Side-chain choices in a minibinder against ChpT

The target is the histidine phosphotransferase ChpT C-terminal domain-containing protein from Donghicola.

Target sequence: MGTQPELALINDSIEAANFRVQFYRVAYGLASEDQHVTPTEARRILAGVYKGARLRVEWAITEGMPRQQVKLAFLLIQCVEDALPYGGTLRITHNGMYWRLEADGRTRNQDQELWQGMCKGEEPEELTPSKVHYALVTYATEDAGRRMFCHHSDDHIEVTF

Starting binder sequence: SGVFSEDLILAVVDVAIGFYANSDDDSAARAFLRKAFENKQLGKEVIEAYRERRRNGHGAERYFYSNMIRIAKSVYEELHGKLN

In silico complex, binder last:
């Protein structure tokens, strides 16, 4: 009912200046199997979100990727960011078979059990609302038909799927 | 029946989720929802969308969507009075 001006105003406010909003639509939106995200779109979103941030993110993939897999990658970026509270670098690649997220920086695994459960595909029993993205990774991994492997040290994190 | 496109409703749903899931409190999500819920019917549609996701969710998803419903109802009721 006569909501076209309200729709335009809401869309303009969301899209014009807020790359974090665009990130959230990819990370938390429902993804169908026939949707793809271009590398230009992914890079633009990530450049906007991480401009001036302590974590530098490089999307080194040159082809469009299935939306379900990009959603998983975006959720994992948030998990890696949590694990690198002092910043660092994160490079995201795809070798034709699987994805690789490689991060360098001082790690702080205050939620180590949560991280390990996520990597094993286990649903955590207790979560604060701000940590639910670890559980969402488990569901997104299954939805994408992938299997996850993680490795980390005091200054390096690697996730593949 | 829907006055608003599904795409708009889901955009509001997903953006508010992002604000909530990436902060230590609900203030950013509430601020965003206050703007969206200036339209009473859009607020009703968004709340119903969260209820549907909760019904279809598993494990931590149900808890998460219960919190989104609580936040969204609180905002709606601040603006428009009790939700039926």
């Amino acid at each position: 009912m006569g909501t076209q001006p309200e729709l335009a105003l809401i869309n303009d406010s969301i899209e014009a200046a807020n790359f974090r909003v665009q990130f959230y639509r990819v990370a938390y939106g429902l993804a169908s199997e026939d949707q793809h995200v271009t590398p230009t779109e992914a890079r633009r979103i990530l450049a906007g979100v991480y401009k001036g941030a302590r974590l530098r993110v490089e999307w080194a993939i040159t082809e469009g990727m299935p939306r379900q897999q990009v959603k998983l990658a975006f959720l994992l970026i948030q998990c890696v960011e949590d694990a690198l509270p002092y910043g660092g670098t994160l490079r995201i690649t795809h070798n034709g078979m699987y994805w690789r997220l490689e991060a360098d920086g001082r790690t702080r695994n205050q939620d180590q059990e949560l991280w390990q459960g996520m990597c094993k595909g286990e649903e955590p029993e207790e979560l604060t609302p701000s940590k639910v993205h670890y559980a969402l990774v488990t569901y997104a991994t299954e939805d994408a038909g992938r299997r996850m492997f993680c490795h980390h040290s005091d200054d390096h994190i690697e996730v593949t799927f | 029946s829907g006055v608003f496109s599904e795409d708009l409703i889901l955009a509001v749903v997903d953006v508010a989720i992002g604000f909530y899931a990436n902060s230590d409190d609900d203030s950013a999500a509430r601020a965003f929802l206050r703007k969206a819920f200036e339209n009473k019917q859009l607020g009703k549609e968004v709340i119903e969308a969260y209820r549907e996701r909760r019904r279809n969710g598993h494990g931590a998803e149900r808890y998460f969507y219960s919190n989104m419903i609580r936040i969204a109802k609180s905002v709606y009721e601040e603006l428009h009075g009790k939700l039926n």

All structures here are computed models, and every binding outcome is a prediction drawn from them, not a measurement.

1. V15Y replaces a valine in binder helix 1 that rests against the target's Val21 and Arg25. The variant scores below the starting design, which remains the running best. No reliable binding arrangement emerges, so the reason is uncertain: the large ring may lack room among its present neighbours.

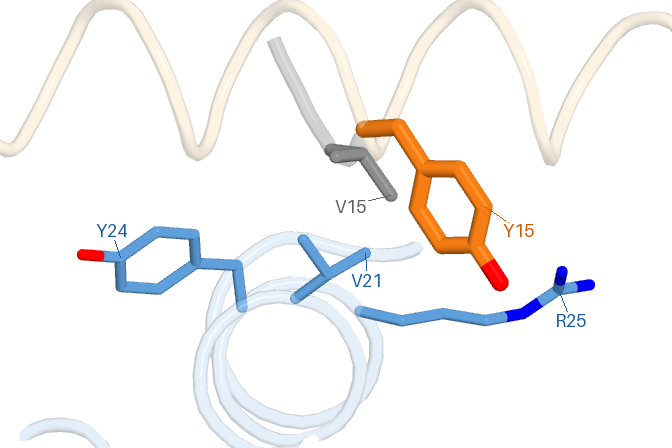
V15Y beside target Val21, Tyr24 and Arg25, with the old side chain in gray, the new one in orange and target residues in blue. Each close-up shows one of several predicted models, with close polar atoms joined by dashes; the description keeps to bonds found in a majority of the models.

2. R53M changes the helix 3 arginine that lies against target Leu30. This scores below the running best, and the model cannot place the binder with confidence. Methionine keeps a long nonpolar chain, so arginine's charged, hydrogen-bonding tip may matter here.

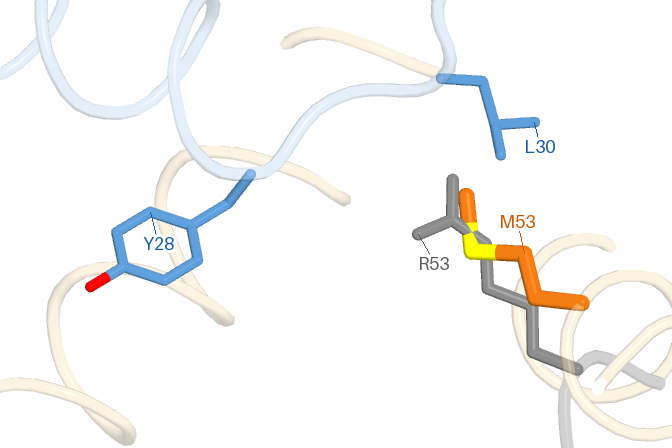
R53M with target Tyr28 and Leu30.

3. A11D puts an acid in helix 1, where alanine touches target Arg25. The variant scores about level with the running best and is set aside. Asp11 forms a salt bridge with Arg25 and touches target Ile14, but binder residues 14, 15 and 19 lose some packing, which may cancel the gain.

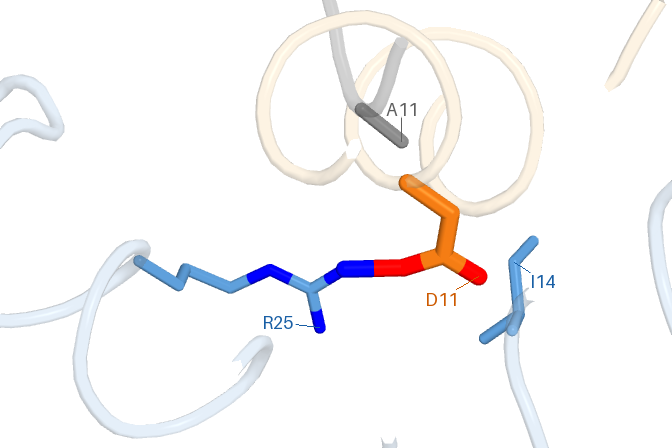
A11D with target Ile14 and Arg25.

4. N22Q lengthens a helix 1 amide that touches target Tyr24 and hydrogen-bonds to target Tyr28 and Gln78. The result is essentially a tie, and asparagine stays. Glutamine loses the bond to Tyr28 but keeps the other contacts, which apparently suffice.

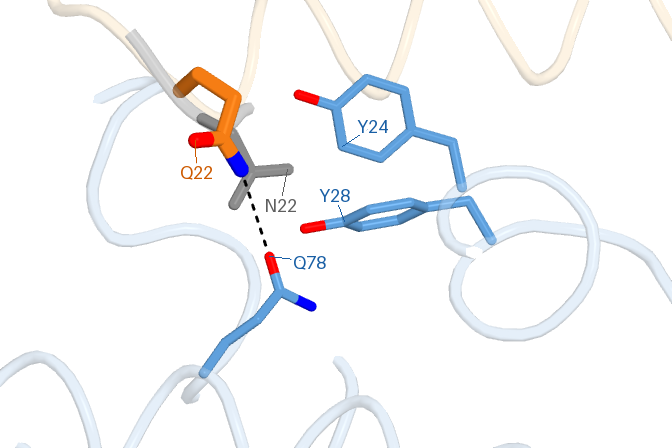
N22Q with target Tyr24, Tyr28 and Gln78.

5. R53E reverses the charge of the binder arginine beside target Leu30. Glutamate scores below the running best, with no dependable model of the complex. Together with the methionine result, this suggests that the site prefers arginine's reach combined with its positive, hydrogen-donating end.

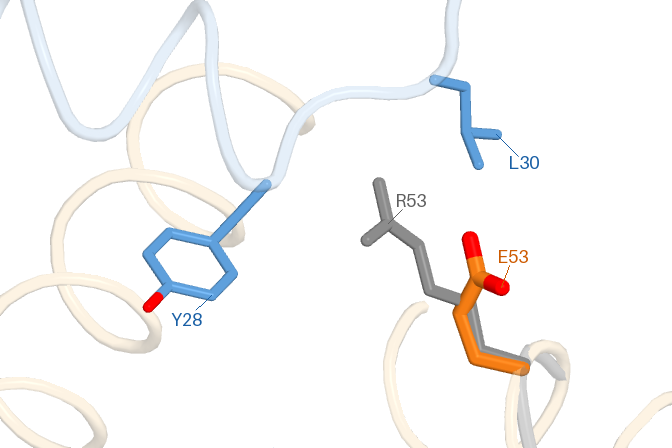
R53E overlaid on the earlier design's pose, with target Tyr28 and Leu30.

6. V3N makes a loop residue near the binder's N-terminus polar; the valine has no lasting contact with the target. The variant scores on a par with the running best and is not kept. Asparagine finds no regular partner either, so this position probably contributes little to the interface.

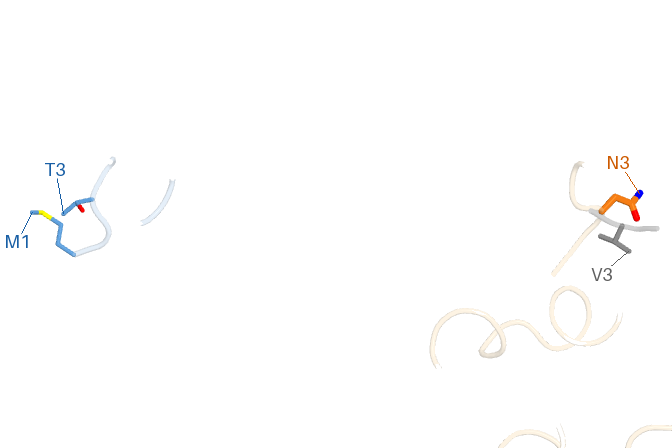
V3N with target Met1 and Thr3.

7. G59N adds a side chain in the loop before helix 4, where glycine only grazes target Glu123 and Tyr139. It scores about even with the running best, so glycine remains. Asparagine is just as peripheral. Its binder neighbours gain packing against Tyr139 while helix 1 loses contacts, perhaps an even trade.

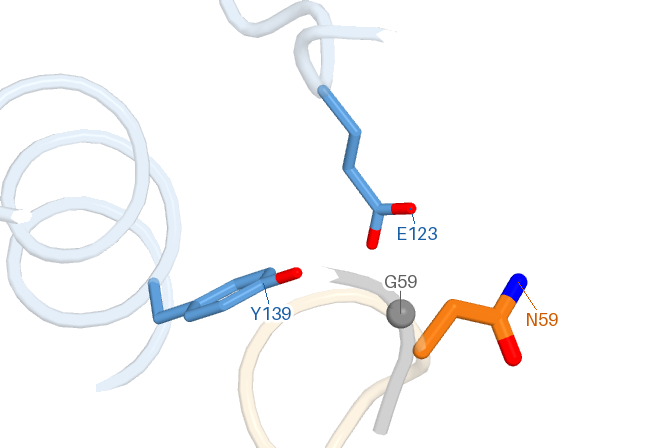
G59N with target Glu123 and Tyr139.

8. H58R alters the same loop, at a histidine with a backbone hydrogen bond to target Tyr139. This variant scores above the running best and takes its place. Arginine keeps that bond, lies against Tyr139 and forms salt bridges with target Glu142 and Asp143. A long, positive side chain likely suits this patch, where an aromatic ring borders acids.

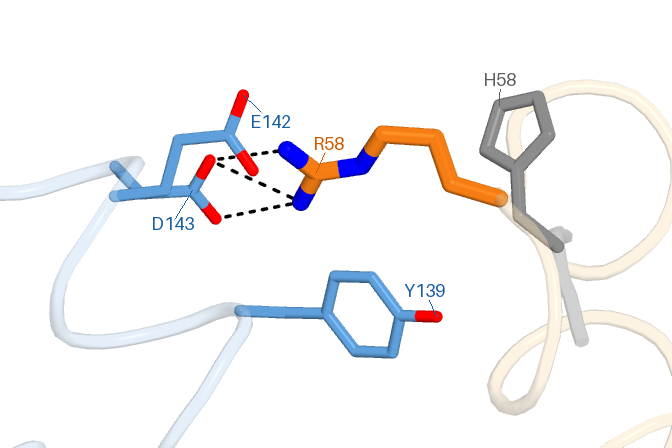
H58R with target Tyr139, Glu142 and Asp143.

9. A11K and E61D come together, replacing the helix 1 alanine against target Arg25 and the helix 4 glutamate against target Tyr139. The pair scores far below the running best, and no trustworthy pose results. Lysine may repel Arg25, and aspartate may be too short to reach Tyr139, but their effects cannot be separated.

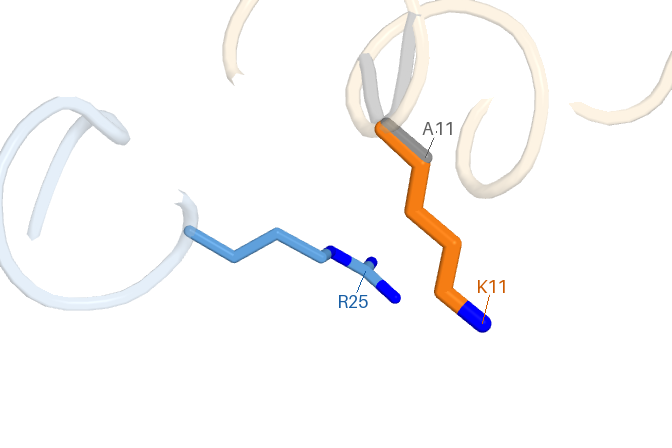
A11K overlaid on the earlier design's pose, with target Arg25.

10. D25N removes the charge from a binder loop residue that makes no consistent target contact. The variant scores much the same as the running best, which stands. Asparagine also stays unengaged, suggesting that this charge matters little.

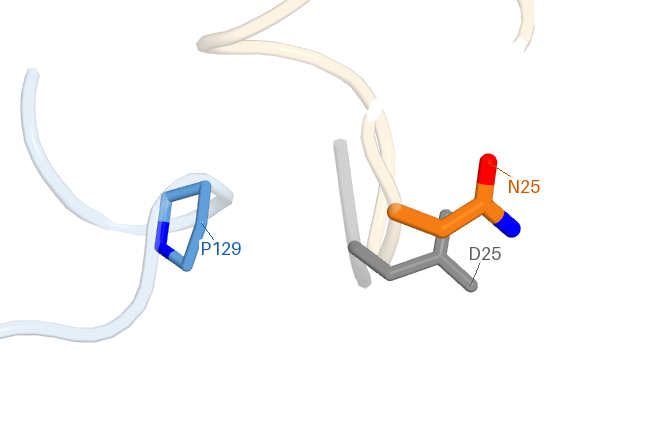
D25N with target Pro129.

11. Y63Q replaces a helix 4 tyrosine that has no regular partner on the target. Scoring above the running best, it is carried forward. Glutamine has no steady partner in this model either, although binder Glu61 now touches target Leu136. The contacts do not clearly explain the gain; helix 4 may settle differently.

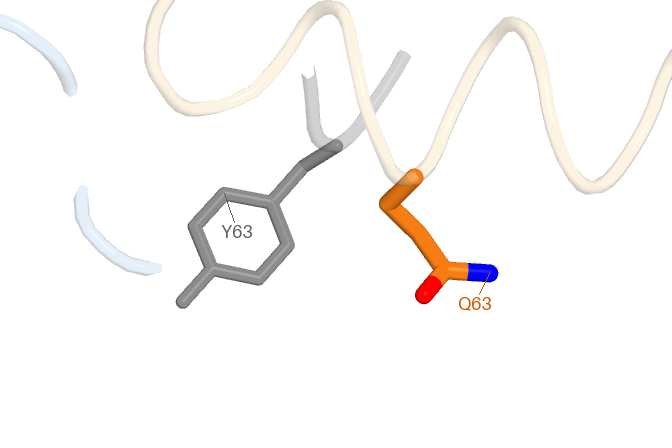
Y63Q, with no target residue close enough to be drawn.

12. F19V and F64Y change two phenylalanines, one in helix 1 against target Tyr24 and one in helix 4 against target Val132. Together they score below the running best. Val19 hardly reaches Tyr24, while Tyr64 still meets Val132. Binder Asn22 loses its hydrogen bond to target Tyr28, and binder Glu61 leaves target Leu136. Either reduced packing at 19 or the added hydroxyl at 64 could be responsible.

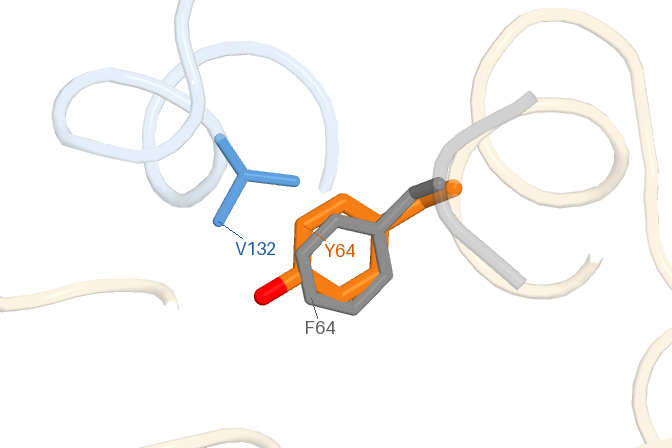
F64Y with target Val132.

13. D14M swaps a helix 1 aspartate, nestled against target Tyr28 and Gly29, for a nonpolar chain. The variant scores far below the running best. Methionine touches target Arg25 and Tyr28, but Arg25 loses its salt bridge with binder Asp7 and its contact with binder Ala11. Removing an acid and adding bulk probably disturbs this arginine's surroundings.

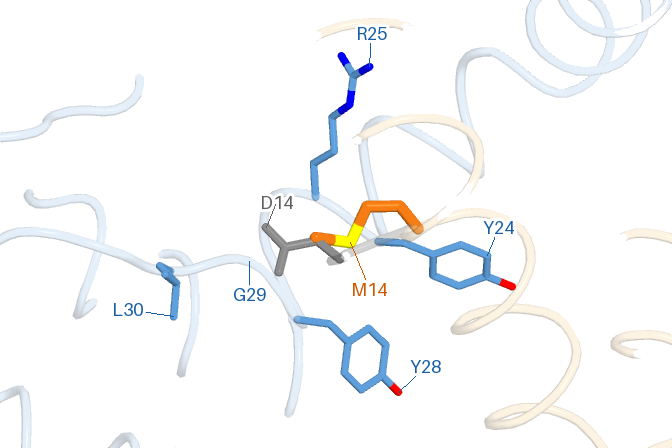
D14M with target Tyr24, Arg25, Tyr28 and Gly29.

14. V15Y and F19L change positions one turn apart in helix 1, where valine touches target Val21 and phenylalanine touches target Tyr24. This combination scores far above the running best, and both replacements are kept. Tyr15 spreads across target Arg20, Val21 and Tyr24, Leu19 only brushes Tyr24, and binder Asp14 gains a salt bridge with target Arg25. Since V15Y alone scores below the start, the smaller residue at 19 plausibly makes room for the ring. That remains an inference, because F19L is never tested alone and the binder now also carries H58R and Y63Q.

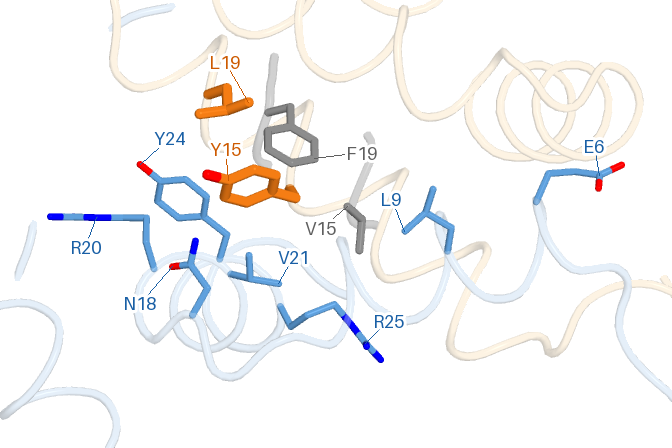
V15Y and F19L with nearby target residues, including Arg20, Val21, Tyr24 and Arg25.

15. F64V shrinks the helix 4 residue that now contacts target Pro129 and Val132. Valine scores above phenylalanine, giving a new running best. It retains the Val132 contact, and binder Tyr20 and Ala21 now reach Val132 too, although some contacts elsewhere, including hydrogen bonds, drop away. A compact side chain may let helix 1 approach this nonpolar patch more closely.

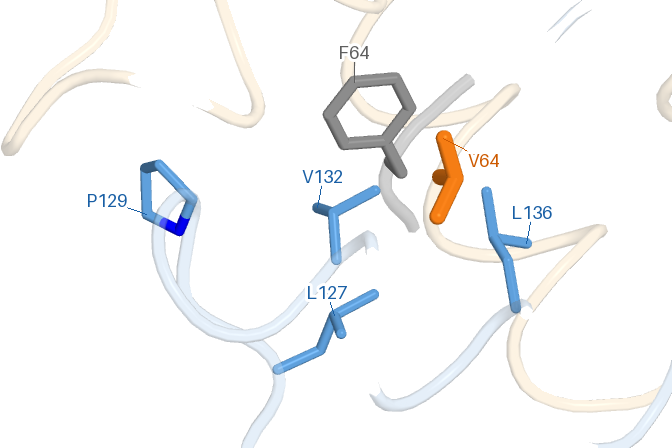
F64V with target Leu127, Pro129, Val132 and Leu136.

16. D14L replaces the helix 1 aspartate that now sits against target Tyr28 and forms a salt bridge with target Arg25. Leucine scores far below the running best and is dropped. It touches target Arg25, Tyr28 and Gly29 but cannot pair with a charge, and binder Ala21 and Arg53 lose their packing against target Tyr28 and Leu30, respectively. As with methionine, nonpolar contact seems a poor substitute for the acid.

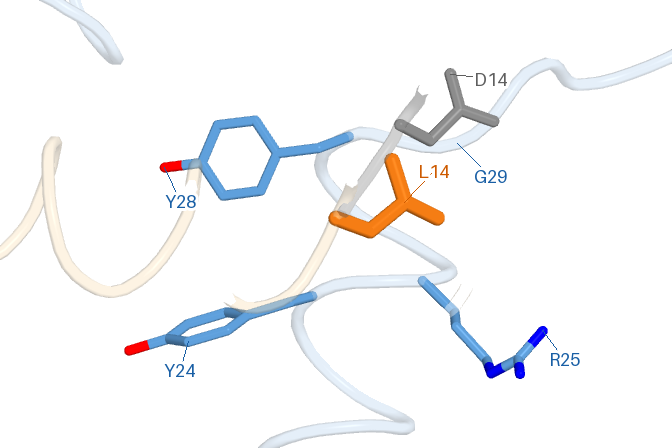
D14L with target Tyr24, Arg25, Tyr28 and Gly29.

The best design overall is variant 15, which carries V15Y, F19L, H58R, Y63Q and F64V. It scores far above the start, and its interface is predicted with confidence.

Final binder sequence: SGVFSEDLILAVVDYAIGLYANSDDDSAARAFLRKAFENKQLGKEVIEAYRERRRNGRGAERQVYSNMIRIAKSVYEELHGKLN

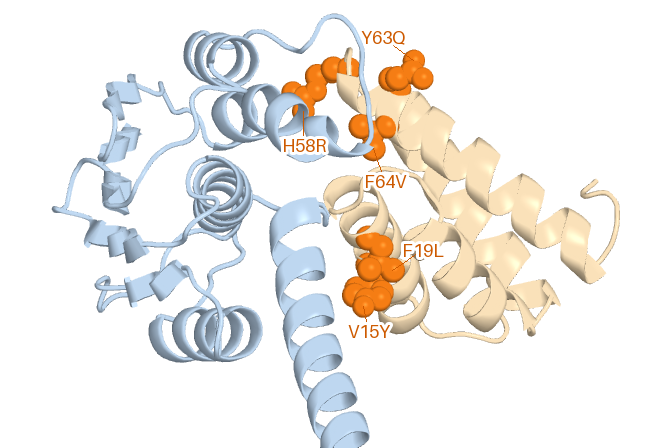
The whole final complex, with the target in pale blue, the binder in pale orange and side chains that differ from the start as orange spheres.

Along binder helix 1, the predictions favor an acid at 14 facing target Arg25, and tyrosine at 15, accompanied by leucine at 19, covering target Arg20, Val21 and Tyr24. Binder Ile17 and Ala21 supply nonpolar contact with target Tyr28, while an amide at 22 hydrogen-bonds to target Gln78.

Further along the binder, they favor arginine at 53, which in the final model touches target Leu30 and bonds to the backbone of target Tyr28, and arginine at 58 to pair with target Glu142 and Asp143. In helix 4 they prefer glutamine at 63, which ends up against target Leu127, and a compact nonpolar residue at 64 against target Val132.

The predictions argue against nonpolar replacements for binder Asp14, giving up Arg53, and introducing Tyr15 while Phe19 remains. They also disfavor A11K with E61D and F19V with F64Y, though each is judged only as a pair.